The target was a polymerase nucleotidyl transferase domain-containing protein from Verrucomicrobiota.

Target sequence: MNHATFSRKGGRARSLAKTIANRAKAVAYWEARRSGRATAARRRSPPPAPAVIGQLLADYCRRVGITRLELFGSTARGQAKAGSDVDLIATFRDNPGLRFFTMEDEMAAILGVPVHLLTRDAVDEMTNPYRRASILADAKEL

Starting minibinder sequence: SPFTEEDLEIIRRLARQFGLRQLRAARRKIRKRVEQVYPGDPELRAEQFEEILEVFLEFAAEQ

All structures and changes in binding described here were predicted by computation, and none was confirmed by experiment.

## Variant 1: D7N/K29Q/Q36Y

Binder D7, in helix 1, rested against target L98. In helix 2, K29 formed a salt bridge with target D105, while Q36 lay against target F100 and L118 and hydrogen-bonded to target T119. Should D7N/K29Q/Q36Y be made, the prediction ran, recognition of the target would deteriorate sharply. No reliable pose emerged. Losing the salt bridge or crowding position 36 could have been responsible, and the starting design was retained.

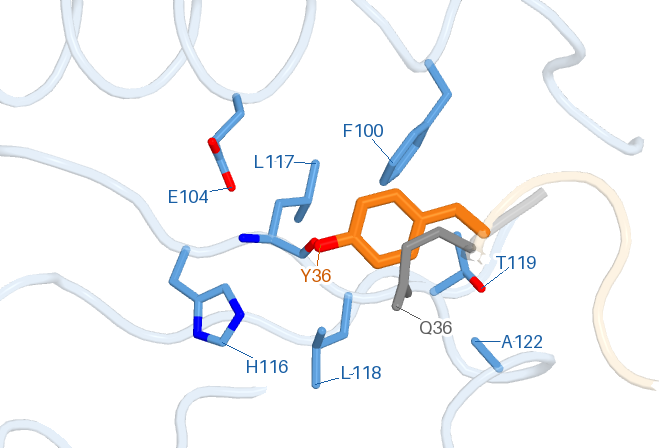
Q36Y laid onto the earlier pose near target F100, L118 and T119, with the old side chain gray, the new one orange and target residues blue. Dashes in these pictures mark polar contacts in a single prediction; a bond that most other predictions lack is treated as absent in the text.

## Variant 2: I11P

Binder I11, in helix 1, also touched target L98. The I11P variant was predicted to bind far worse than the starting design. The binder shifted, P11 made no lasting contact, and its helix lost contacts with target R99, while I10 replaced L14 against target F101. Proline lacks a backbone amide hydrogen and probably distorted the helix.

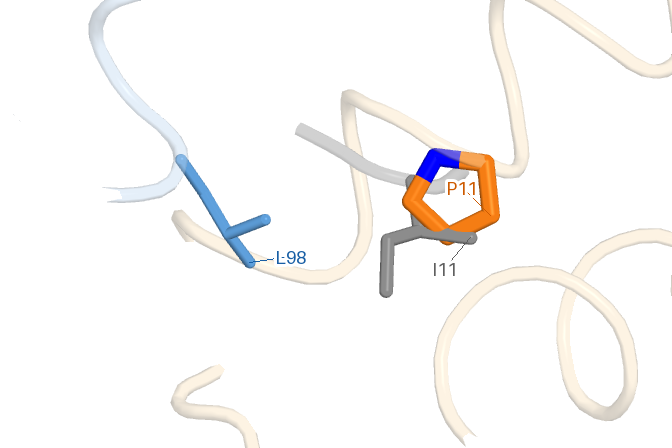
I11P beside target L98.

## Variant 3: R13L/I52R

Binder R13, in helix 1, grazed target T102, and I52, in helix 3, sat against target L98 and F101. In the R13L/I52R variant, the modelled interaction was greatly weakened, with no dependable pose. Placing a charge against nonpolar side chains at position 52 was a plausible cause, although the mutations were not separated.

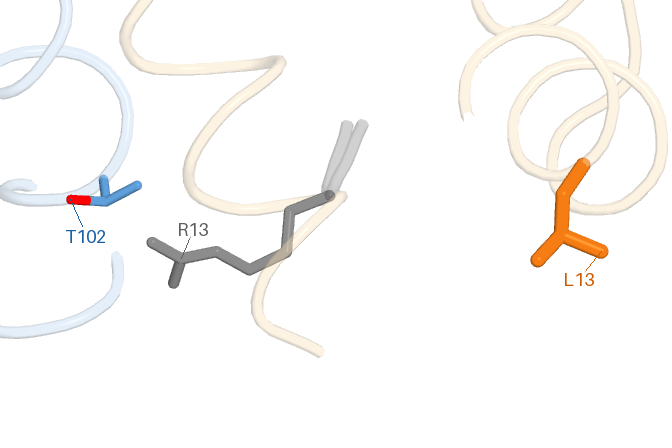
R13L laid onto the earlier pose near target T102.

## Variant 4: L14E/K29E/P39V

Binder L14, in helix 1, touched target F101, K29 paired with target D105, and the loop residue P39 leaned on target D121, A122 and E125. One would expect the L14E/K29E/P39V variant to bind much more weakly than the starting design. Its placement was uncertain. The glutamates would have faced an aromatic ring and a like charge, both unfavorable neighbors, and valine may have altered the loop.

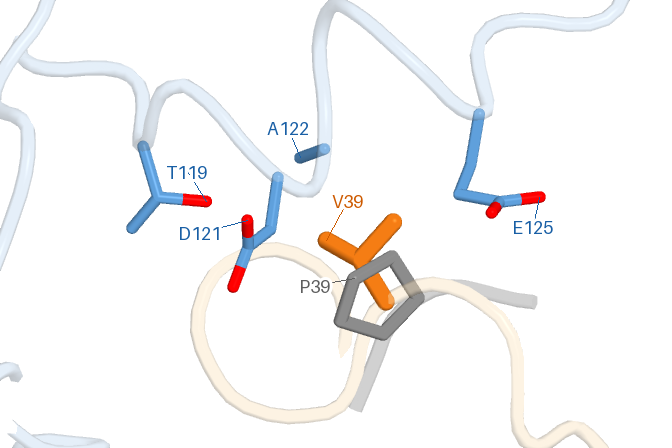
P39V laid onto the earlier pose near target D121, A122 and E125.

## Variant 5: Q17R/V55T

Binder Q17, in helix 1, only brushed target D105, and V55, in helix 3, had no regular target contact. Predicted engagement of the target by the Q17R/V55T variant intensified, making it the best design so far. R17 formed a salt bridge with target D105, while T55 stayed clear of the target. The charge pair offered a possible explanation, but neither mutation was tested alone.

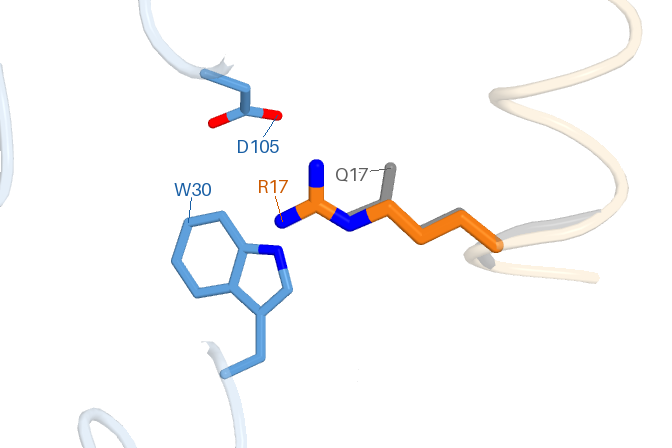
Q17R near target W30 and D105, with the old binder laid onto the new pose.

## Variant 6: V34L

Binder V34, in helix 2, scarcely reached target F101. With V34L, recognition of the target was predicted to improve, and the mutation was carried forward alongside Q17R/V55T. L34 now settled against the ring of target F101. Leucine extends farther than valine and favors helices, so it probably filled a nonpolar gap without strain.

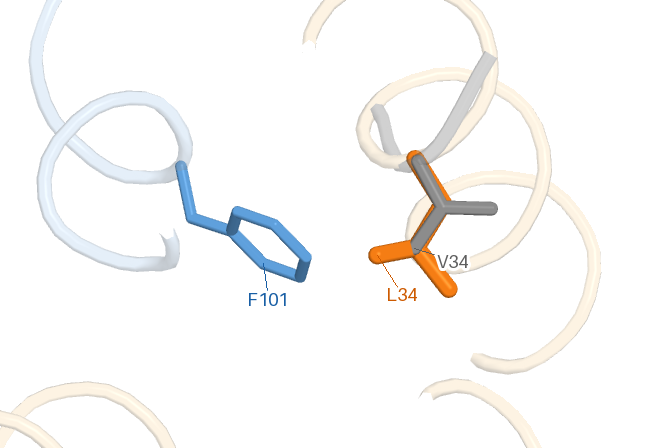
V34L beside target F101.

## Variant 7: L34V/Q36F

Binder L34 touched target F101, and Q36 still lay against target F100 and L118, hydrogen-bonded to target T119. The L34V/Q36F variant was predicted to bind far worse than the best design so far, and no trustworthy pose was found. Variant 5 had docked with V34 and differed from this one only at position 36, which implicated Q36F. A rigid ring probably fitted that site poorly, as Q36Y had also hinted.

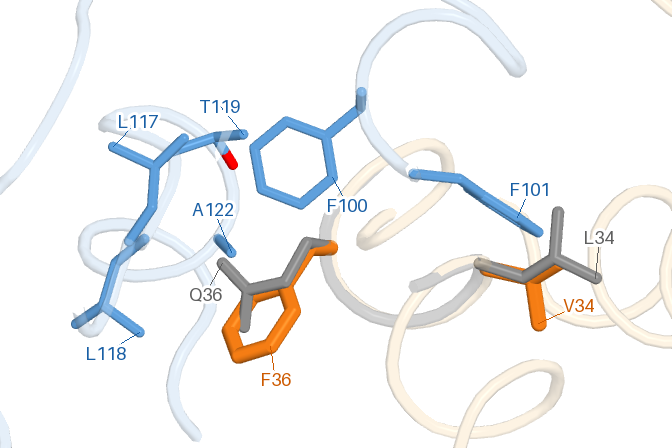
L34V/Q36F near target F100, F101, L118 and T119.

## Variant 8: R33F

Binder R33, in helix 2, lay along target F100 and F101 and formed a salt bridge with target E104. In the R33F variant, the computed interaction was weakened. F33 touched target G97, L98, F100 and F101, but the salt bridge vanished. Although binder K29 gained contact with target F101, binder L34 and I52 lost it, and V37 left target G97. The ring apparently sacrificed a charge pair while disturbing its neighbors.

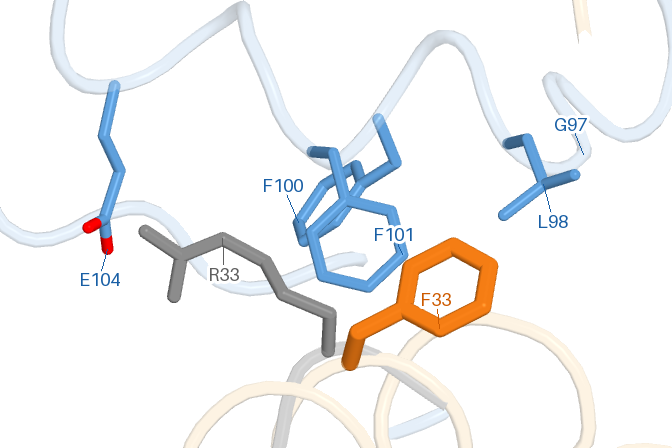
R33F among target G97, L98, F100, F101 and E104.

## Variant 9: Q36M

Besides touching target F100 and L118, binder Q36 bonded to target T119 through both its backbone and its side chain. One would expect the Q36M variant to bind about as tightly as the best design so far, which was retained. M36 lost the side-chain hydrogen bond, kept the other contacts and reached target A122. Added nonpolar contact from a flexible chain of similar length probably offset the loss.

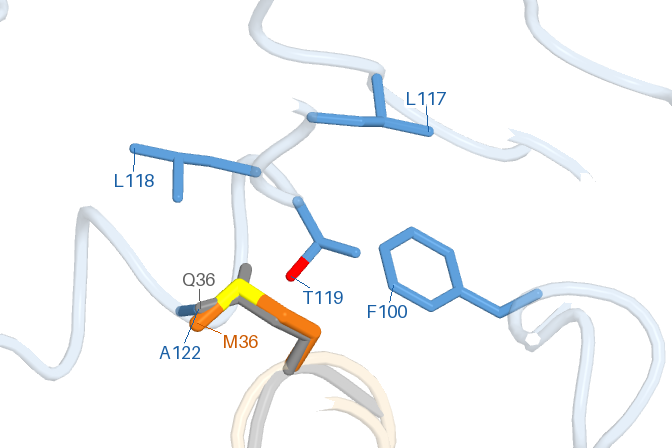
Q36M near target F100, L118, T119 and A122.

## Variant 10: L34F/V37F

Binder L34 met target F101, while V37, also in helix 2, nestled against target G97 and F100 and made a backbone hydrogen bond to target N95. Modelled engagement by the L34F/V37F variant waned drastically, leaving no credible pose. Either ring may have been too bulky for this closely fitted face of the helix.

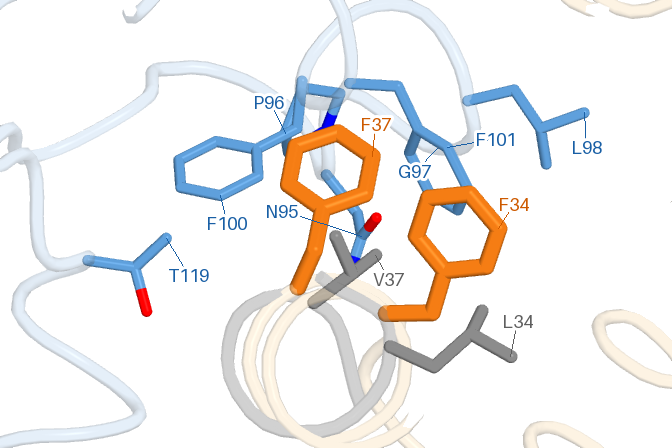
L34F/V37F laid onto the earlier pose near target N95, G97, F100 and F101.

## Variant 11: Q36S

The side chain of binder Q36 spanned target F100 and L118 to reach the backbone of target T119. Should Q36S be made, recognition was expected to deteriorate. S36 kept contact with target F100 and its own backbone bond to target T119, but lost target L118 and the side-chain bond. Serine seemed too short to compensate as methionine had.

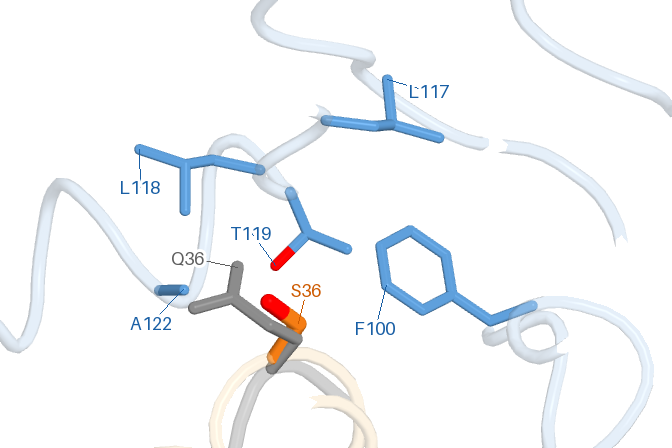
Q36S near target F100, L118 and T119.

## Variant 12: I30L/G40L

Binder I30, in helix 2, pressed against target F101, and the loop residue G40 skimmed target E125. The I30L/G40L variant was predicted to bind far worse and could not be placed with confidence. The earlier contacts did not explain so large a loss, though leucine branches differently from isoleucine and cannot adopt all of glycine's backbone angles.

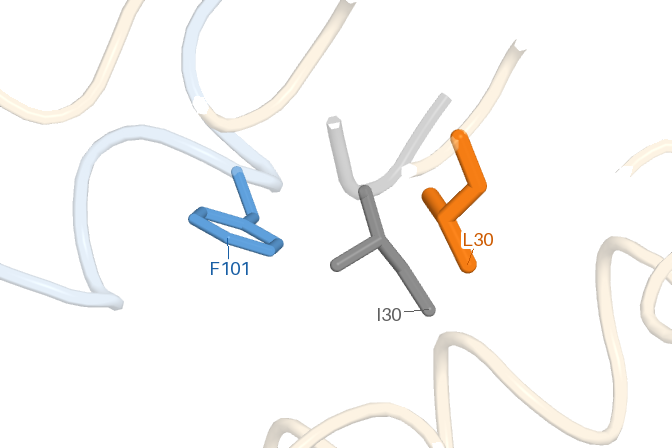
I30L laid onto the earlier pose beside target F101.

## Variant 13: R33H/V37Q

Binder R33 paired with target E104 beside target F100 and F101, and V37 contacted target N95, G97 and F100. In the R33H/V37Q variant, the predicted interaction was severely weakened. The binder moved: H33 kept the aromatic contacts but lost the salt bridge, Q37 left target G97, and L34 left target F101. Short, mostly neutral histidine probably could not replace arginine, though the polar glutamine may have shared the blame.

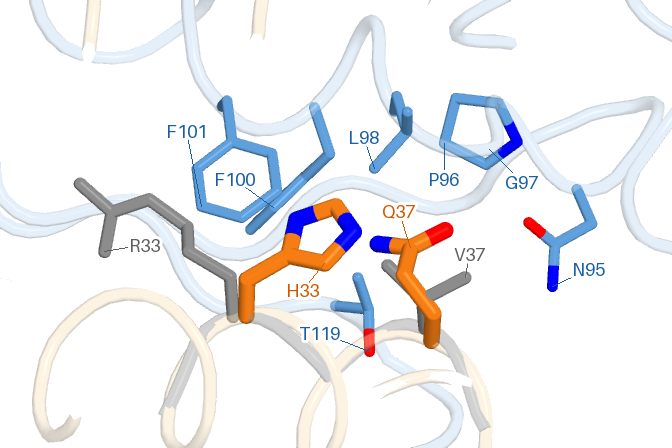
R33H/V37Q near target N95, G97, F100 and F101, with the old binder laid onto the new pose.

## Variant 14: R17H

Binder R17 formed a salt bridge with target D105 but also lay near the like charge of target R34. One would expect the R17H variant to bind about as tightly as the best design so far, so R17 stayed. H17 made no persistent contact. Attraction and repulsion may have been lost together, or the bridge contributed little, which cast doubt on its role in variant 5.

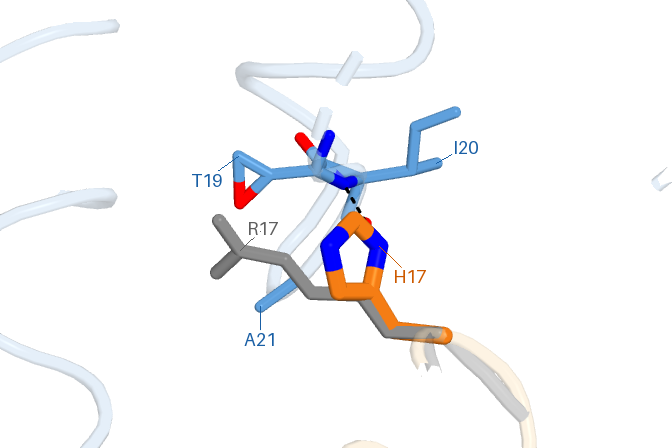
R17H with target T19, I20 and A21, the old binder laid onto the new pose.

## Variant 15: R13Q

In the best design so far, binder R13 formed a salt bridge with target E106. Computed engagement by the R13Q variant persisted essentially unchanged, and the mutation was not adopted. Q13 merely grazed target T102. The lost bridge was probably worth little, as is common where water competes for the charges.

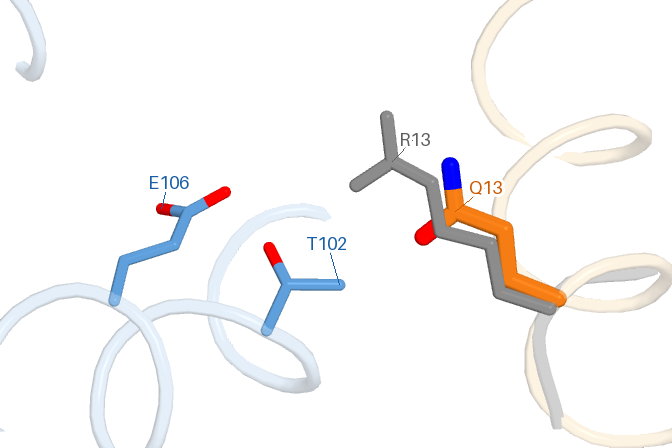
R13Q near target T102 and E106.

## Variant 16: E6R

Binder E6, in helix 1, lay against target R99 and formed a salt bridge with it. With E6R, recognition was predicted to continue largely unaltered, and E6 was kept. R6 still touched target R99 despite their like charges. Long, flexible side chains can touch while holding their charged tips apart, which may explain the tolerance.

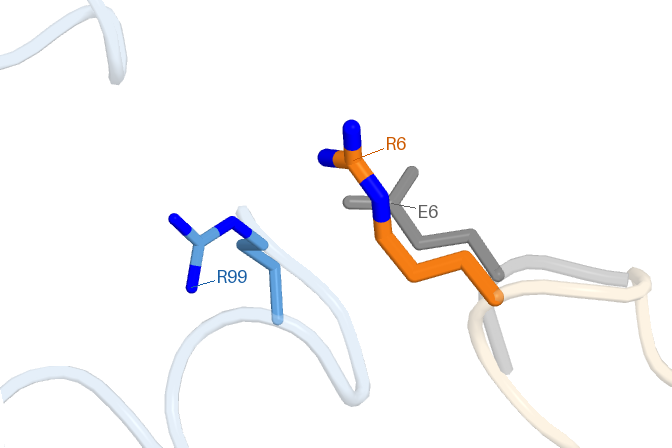
E6R beside target R99.

## Variant 17: E9R/K29F/R33K

Binder E9, in helix 1, had no stable target contact, and by this stage neither did K29. Binder R33 still touched target F100 and F101 and paired with target E104. The E9R/K29F/R33K variant was predicted to bind better and became the best design so far. R9 remained free of the target, F29 lay against target F101, and K33 preserved arginine's contacts, including the salt bridge. The added aromatic contact was a likely contributor, though no mutation was isolated.

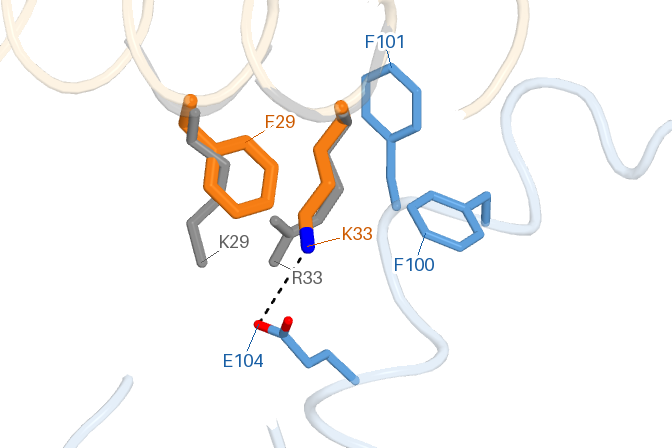
K29F/R33K near target F100, F101 and E104.

## Variant 18: I10W/I30E

Binder I10, in helix 1, fitted against target L98, R99 and T102, and I30 against target F101. In the I10W/I30E variant, the modelled interaction was greatly weakened, and no convincing pose remained. Tryptophan may have overfilled its site, while glutamate would have brought a charge into a nonpolar cluster.

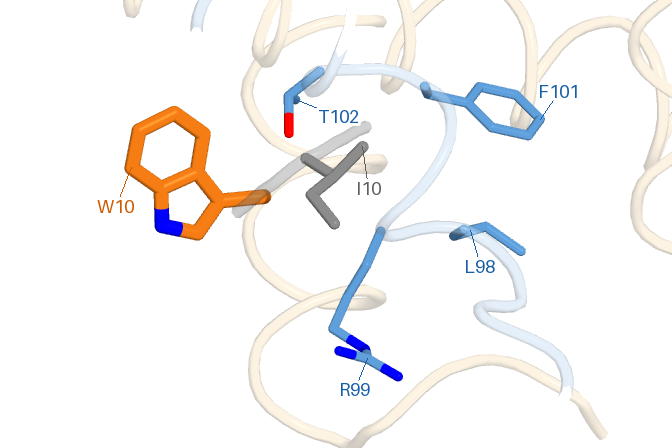
I10W laid onto the earlier pose near target L98, R99, F101 and T102.

## Variant 19: I11T/I52W

Binder I11 and I52 both touched target L98, and I52 also met target F101. One would expect the I11T/I52W variant to bind far more weakly than the best design so far. Its pose was unresolved. Threonine offered less nonpolar surface and tryptophan needed more room, so either could have spoiled the fit around target L98.

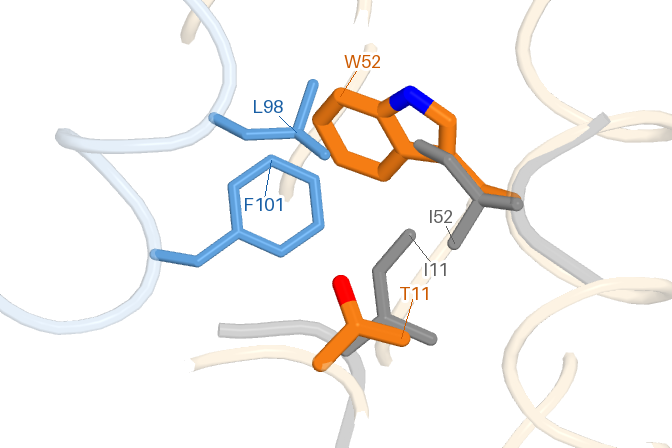
I11T/I52W laid onto the earlier pose near target L98 and F101.

## The final design and the target's preferences

The best design overall was variant 17, which combined E9R/Q17R/K29F/R33K/V34L/V55T. It had a confidently modelled interface and was predicted to bind far better than the starting design.

Final sequence: SPFTEEDLRIIRRLARRFGLRQLRAARRFIRKKLEQVYPGDPELRAEQFEEILETFLEFAAEQ

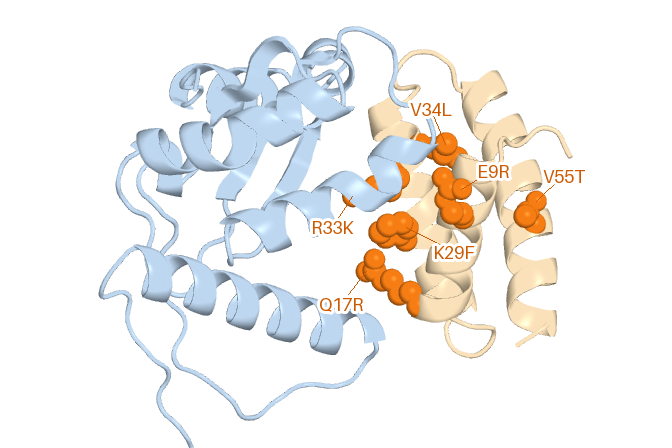
The final complex, with the target pale blue, the binder pale orange and the side chains that differ from the start as orange spheres.

The predictions favored a close nonpolar fit around the target helix bearing L98, F100 and F101. Binder F3, I10, I11 and I52 gathered at target L98, while L14, F29, I30, L34 and I52 surrounded target F101. Leucine was preferred to valine at binder position 34, and a ring was accommodated at 29.

Binder position 33 favored a long, positive side chain, lysine or arginine, able to lie along target F100 and F101 and pair with target E104. Position 36 favored flexible glutamine or methionine reaching target L118, with the compact V37 nearby against target G97 and F100. The salt bridges from positions 6, 13 and 17 could each be given up at little predicted cost.

The predictions argued against proline at binder position 11, phenylalanine at 33 or 36, and serine at 36. They also discouraged charges at 14, 30 and 52 and large rings at 10, 34, 37 and 52, although that evidence came only from combined mutations.